Interviewer: How does a minibinder hold a largely helical surface where small alanines lie among aromatic and charged side chains? That is the problem on this bacterial YciI family protein.

The target: MFILISEYLKPVDEVDRFYAQHAAFLAKHYGSGRVLGSGRRNPPSGGIILAKGESRREIEEIFREDPFVMNDCARYSIFEFNPNPPPRRQPQLDDWLNAPVSGDEGGQSKGANDGDR

The starting binder: HNKESEEEKEEKKKEIMQSAKSAQQAFIDEMKKNGESPKIVKYYEKFFKKAYNKSAKALDKLN

Predicted starting complex, target first:
Amino acid sequence: MFILISEYLKPVDEVDRFYAQHAAFLAKHYGSGRVLGSGRRNPPSGGIILAKGESRREIEEIFREDPFVMNDCARYSIFEFNPNPPPRRQPQLDDWLNAPVSGDEGGQSKGANDGDR
Amino acid sequence: HNKESEEEKEEKKKEIMQSAKSAQQAFIDEMKKNGESPKIVKYYEKFFKKAYNKSAKALDKLN
């Protein structure tokens, strides 16, 4: 499992010029099952993305295409980790982690709040 | 006065917004093709509308 932490390289007003493109980019990766969740940091100095993948290189290649990255608005630091089993089973996380990444996967386990980074 | 003409700025705004619209519509169309529930489709349509308006507002503030 991966955590991507971005830092904005420009003022939020300039970053937000590309917010609609960025939202569409994230929605694609939510739809494939790549991304579990995302959000703008508080304070709004960047964003956080929770993603799955086979390797750090795969994640780097995918997120190089983020409109925020392509337009020099943000850069990512990428952290891989292995989630510990919680004291109680978390079926949404387990189901998401075990599901294949594809273009036809629905976001059935996904929350409604997404894409504001 | 700035580094670009008003027409060049307007063309860039159109390109950014058109790219966003095309990507958003492609995602909505794929959801419908895959039989996604109307409730989830409507959620993303509303989300994309808000995202589109945020970018449009940000682009308008730049002069």

Designer: It has to match both shape and charge, here using two helices. All the structures and effects we discuss are computational predictions, not measurements. Each step mutates the template, meaning the best binder so far.

Interviewer: If the A20→I + Y43→M variant were made, would it lose grip on the target?

Designer: Yes, its predicted grip loosens sharply, and no reliable pose emerges. Binder A20, in the first helix, lies against target A20 and Q21, where isoleucine may not fit. Methionine also removes binder Y43's hydrogen bond to the target N113 backbone, so either could be responsible.

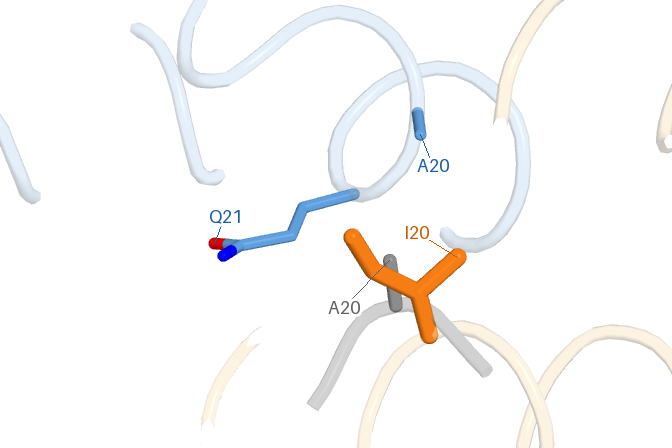
A20→I near target A20 and Q21, with the old side chain gray, the new one orange and target residues blue. Dashes in these pictures mark polar contacts in a single prediction; the description keeps to bonds found in a majority of the models.

Interviewer: Assume A51→W + L62→Y were introduced. Is binding predicted to drop?

Designer: Yes, steeply, with no dependable placement. Binder A51, in the second helix, nestles against target Y19 and A20, while the loop residue L62 meets target R17. Tryptophan plausibly overfills the alanine's space.

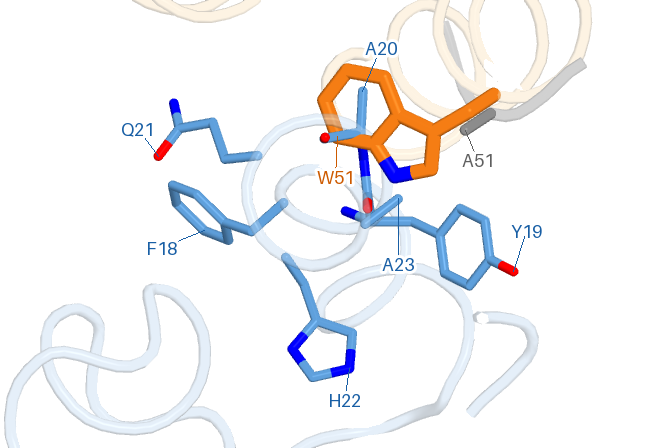
A51→W overlaid on the template's pose, near target Y19, A20 and A23.

Interviewer: I'm tempted to drop N34→K + F47→W from the panel. Would that mean missing a better binder?

Designer: Yes, keep it; predicted binding is far better, and it becomes the template. Binder F47 touched target A23 and G115, whereas tryptophan spreads across A23, L26, A27 and Y30. That broader nonpolar contact probably explains the gain. Position 34 merely trades packing on target D104 for a graze of E105, and binder K54 loses its salt bridge to target D116.

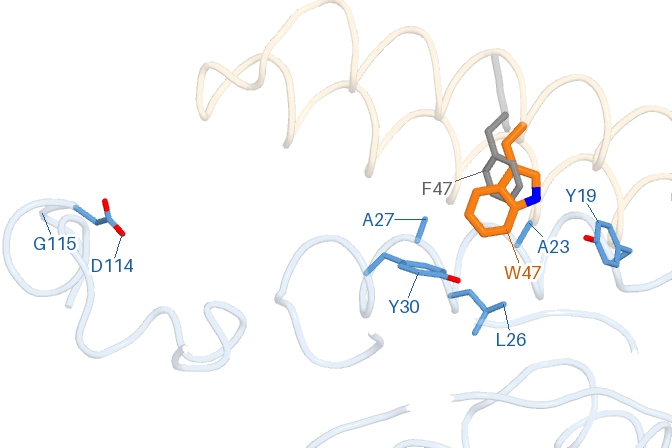
F47→W among target A23, L26, A27 and Y30.

Interviewer: Does the S19→T + L62→M variant still hold on as well as before?

Designer: Yes, and better in the prediction, so both carry forward. Binder S19 only brushed target Q21, while threonine, with its extra methyl, rests against it. Methionine keeps leucine's contact with target R17. Their contributions can't be separated.

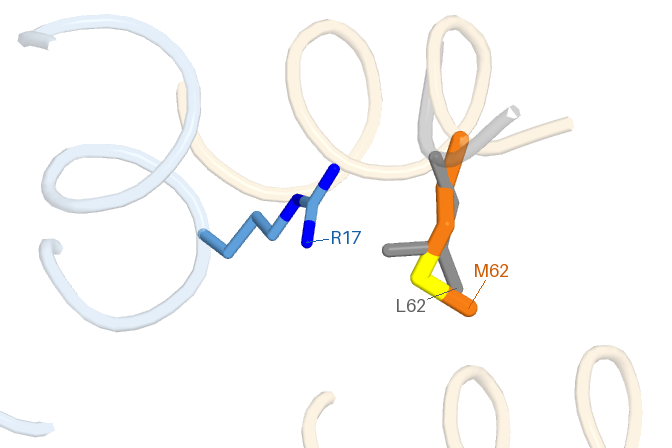
L62→M beside target R17.

Interviewer: Would A20→L + F48→R weaken the grip?

Designer: Yes, the modelled grip is much weaker, and the pose is uncertain. Leucine adds bulk against target A20 and Q21. Binder F48 covers target A23, A24 and A27, methyl groups that offer arginine's charge no partner.

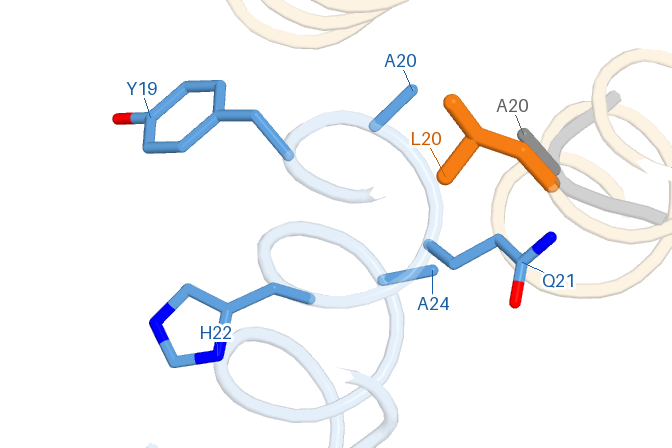
A20→L overlaid on the template's pose, near target A20, Q21 and A24.

Interviewer: Suppose we introduce Q24→L + A58→E. Does predicted binding fall?

Designer: Yes, a long way, leaving no trustworthy pose. Binder Q24 only skims target A20 and A24, and A58 sits against target D16 and R17. Glutamate there may be repelled by target D13 and D16, despite the neighbouring arginine.

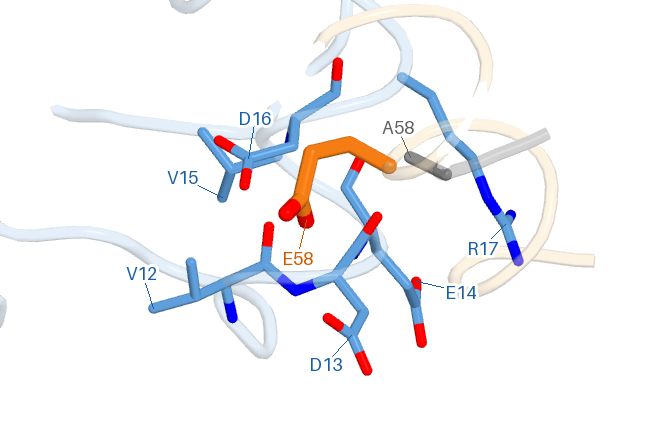
A58→E overlaid on the template's pose, near target D13, D16 and R17.

Interviewer: Would skipping A51→L + S55→F mean missing a better binder?

Designer: No, skip it; predicted binding collapses, with no convincing pose. Binder S55 hydrogen-bonds to the target backbone at D16, R17, Y19 and A20. Phenylalanine has no hydroxyl for that job, and both mutations add bulk where the chains run close.

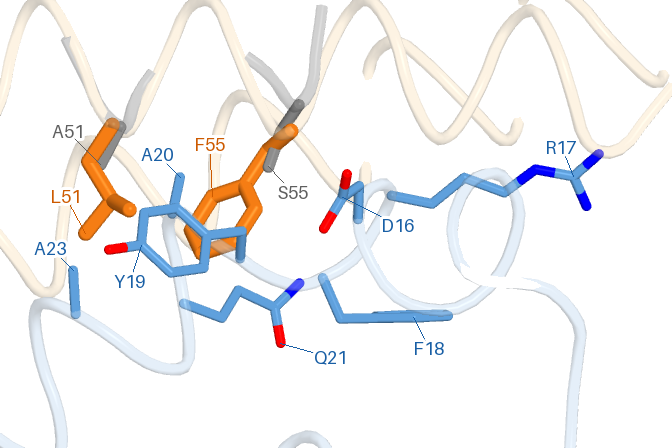
S55→F and A51→L overlaid on the template's pose, near target D16, R17, Y19 and A20.

Interviewer: Does S55→A + A58→Q hold the target as well as the template does?

Designer: No, it is expected to hold less well. Glutamine adds contact with target D13 and a backbone hydrogen bond with R17. Alanine still touches target R17 but gives up the serine's hydrogen bonds, a loss that seems to outweigh those gains.

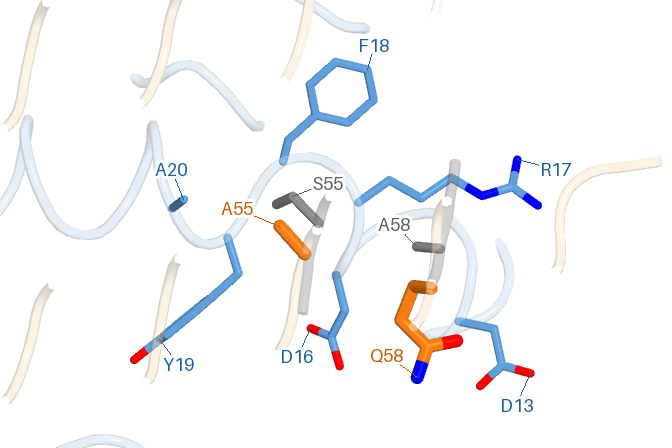
S55→A and A58→Q near target D13, D16, R17, Y19 and A20.

Interviewer: If A20→I + M62→L were made, would it lose grip?

Designer: Yes, heavily in the model, which finds no reliable pose. Leucine 62 already sat comfortably on target R17 in the starting binder, so suspicion falls on isoleucine crowding target A20 and Q21.

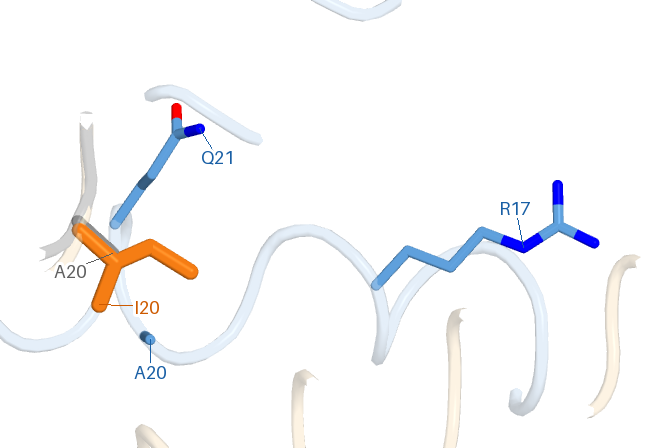
A20→I overlaid on the template's pose, near target R17, A20 and Q21.

Interviewer: Assume A51→V + K61→N. Is binding predicted to drop?

Designer: Yes, it drops. Valine keeps alanine's contacts with target Y19 and A20 and adds A23. But binder K61 formed a salt bridge with target D13, whereas neutral asparagine just grazes target R17. The lost charge pair is a likely cost.

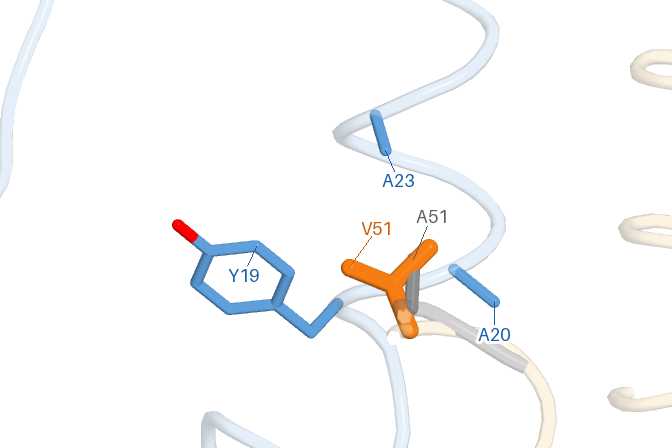
A51→V against target Y19, A20 and A23.

Interviewer: If I leave out F27→Y + F48→W, do I miss a better binder?

Designer: No, leave it out; computed binding declines greatly. Tyrosine keeps the packing on target A27 and K28 and adds a hydrogen bond to A27's backbone. However, tryptophan only brushes target A20 and A24, giving up F48's cover of A23, A24 and A27. Binder A51 and S55 also lose packing, suggesting that the larger ring unseats the helix.

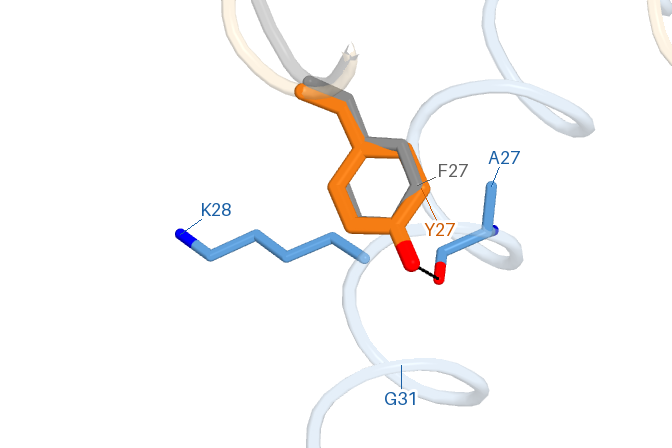
F27→Y near target A27, K28 and G31, with the old binder overlaid on the new pose.

Interviewer: Does K54→W + S55→Y still hold on as well?

Designer: No, its predicted hold is far poorer, with no settled pose. Binder K54 lies along target D16 and Y19, and tryptophan removes its positive charge beside that aspartate. Tyrosine has a hydroxyl, but presumably too far out to replace serine's backbone bonds.

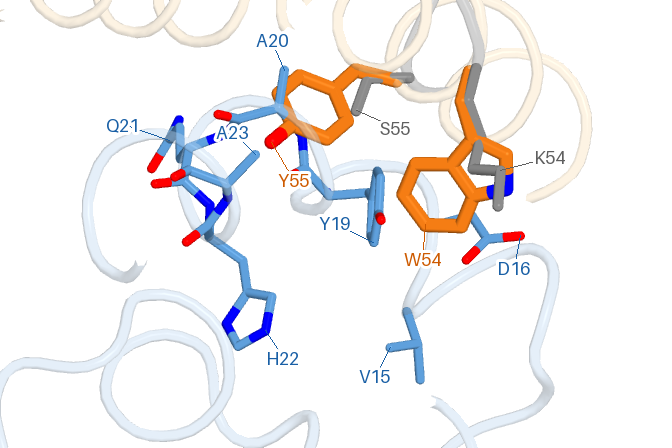
S55→Y and K54→W overlaid on the template's pose, near target D16, Y19 and A20.

Interviewer: Would Y52→N + K54→R + A58→M loosen the grip?

Designer: No, the predicted grip tightens, making this the template. Arginine keeps lysine's packing and adds salt bridges to target D13 and D16, though it remains near the like-charged target R40. Methionine extends alanine's contacts to target D13 and makes a backbone hydrogen bond with R17. Position 52 hardly meets target A20 either way.

Elsewhere, binder Q24 now hydrogen-bonds to the target A20 backbone and rests on target A24, F27 reaches target G31, and A51 slips off target A20. The salt bridges look helpful, but no mutation is isolated.

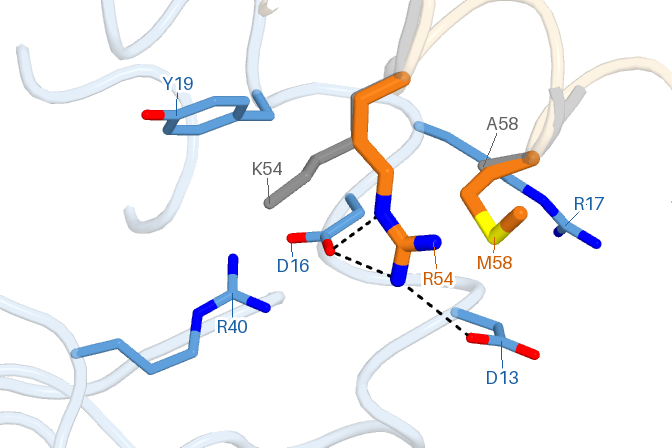
K54→R and A58→M among target D13, D16, R17, Y19 and R40.

Interviewer: With Q24→N + Y44→R + K61→R, is binding predicted to drop?

Designer: Yes, severely, and the placement is unreliable. Asparagine may be too short for binder Q24's hydrogen bond, and R44 puts charge where tyrosine covered target A27. R61 could in principle still pair with target D13.

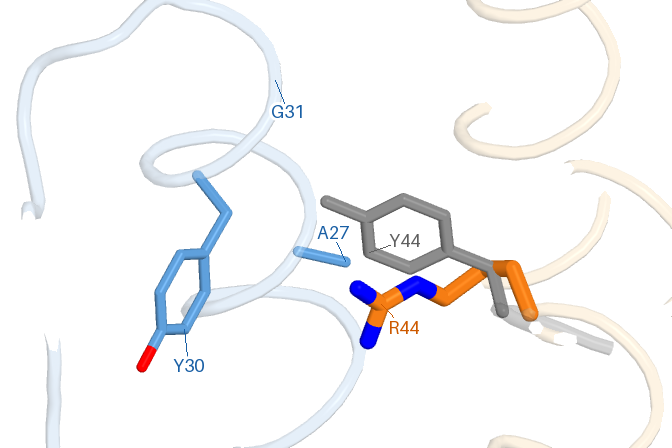
Y44→R overlaid on the template's pose, near target A27, Y30 and G31.

Interviewer: I'm inclined to pass over A20→Q + L59→K. Would I miss a better binder?

Designer: No, predicted binding is far worse, without a credible pose. Glutamine again enlarges binder position 20, against target A20 and Q21. Lysine replaces a leucine resting on target R17, potentially bringing like charges together.

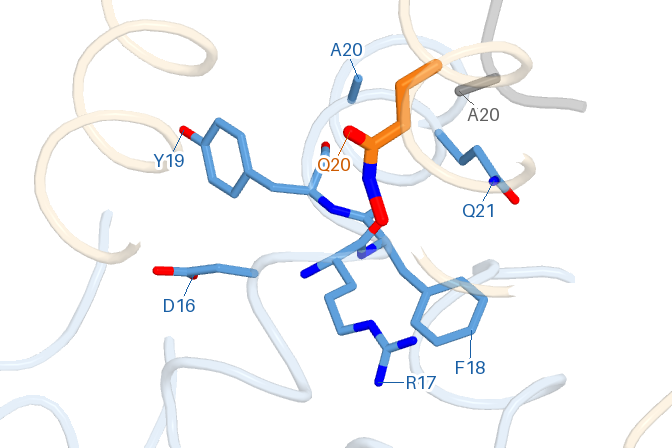
A20→Q near target R17, A20 and Q21.

Interviewer: Does K34→R + S55→F keep its hold?

Designer: No, the modelled hold is much weaker, and no pose is dependable. Binder K34 has no lasting target contact, so the likelier cause is phenylalanine displacing serine's hydrogen bonds to the target backbone.

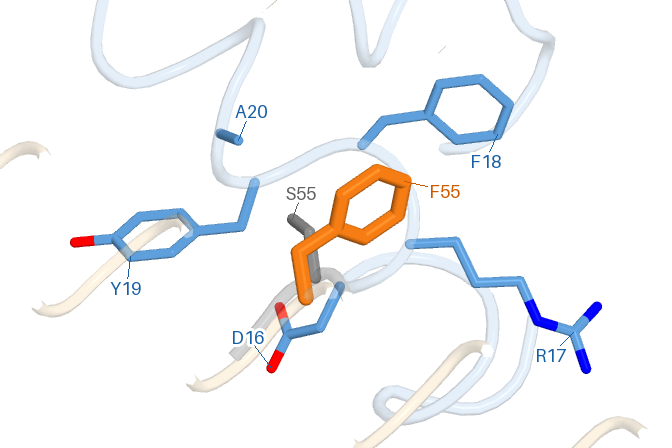
S55→F overlaid on the template's pose, near target D16, R17, Y19 and A20.

Interviewer: If W47→F + A51→G were made, would it lose grip?

Designer: Yes, its predicted grip loosens greatly. In this template, binder W47 hydrogen-bonds to target Y19 and covers A23, L26, A27 and Y30; phenylalanine keeps only A23. Glycine loses alanine's packing on target Y19 and may destabilize the helix. Binder Q24 and F27 also lose packing on target A24 and G31, respectively.

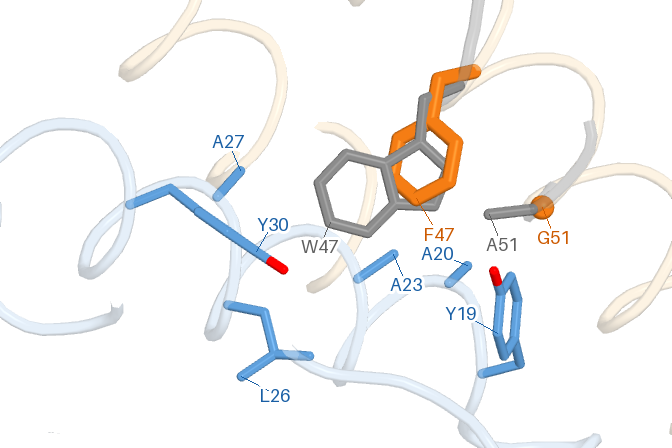
W47→F and A51→G near target Y19, A23, L26, A27 and Y30.

Interviewer: Which design comes out best overall?

Designer: The one carrying S19→T + N34→K + F47→W + Y52→N + K54→R + A58→M + L62→M. It has a confidently modelled interface and is predicted to bind far better than the start.

Its sequence: HNKESEEEKEEKKKEIMQTAKSAQQAFIDEMKKKGESPKIVKYYEKWFKKANNRSAKMLDKMN

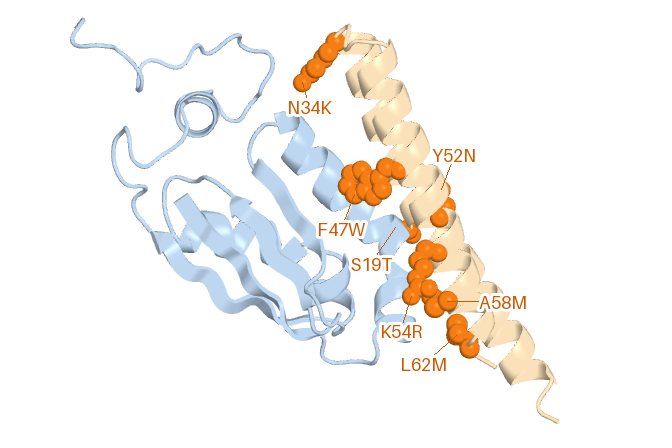
The final complex, with the target pale blue, the binder pale orange and side chains changed from the start as orange spheres.

Interviewer: So what does this target want from a binder?

Designer: The predictions favor aromatic cover for the target's nonpolar stretch from A23 to G31, supplied by binder W47, F48, F27 and Y44. They favor small residues where the chains run closest: alanine at binder positions 20 and 51, and serine at 55 to bond with the target backbone. Binder R54 and K61 complement target D13 and D16, while M58, L59 and M62 pack around target R17. Binder I16, T19 and Q24 complete the contact around target A20 and Q21.

They disfavor bulk at binder 20, 51 and 55, tryptophan at 48, positive charge at 44, 48 or 59, and an acid at 58. Because the mutations always come in groups, each preference remains an inference.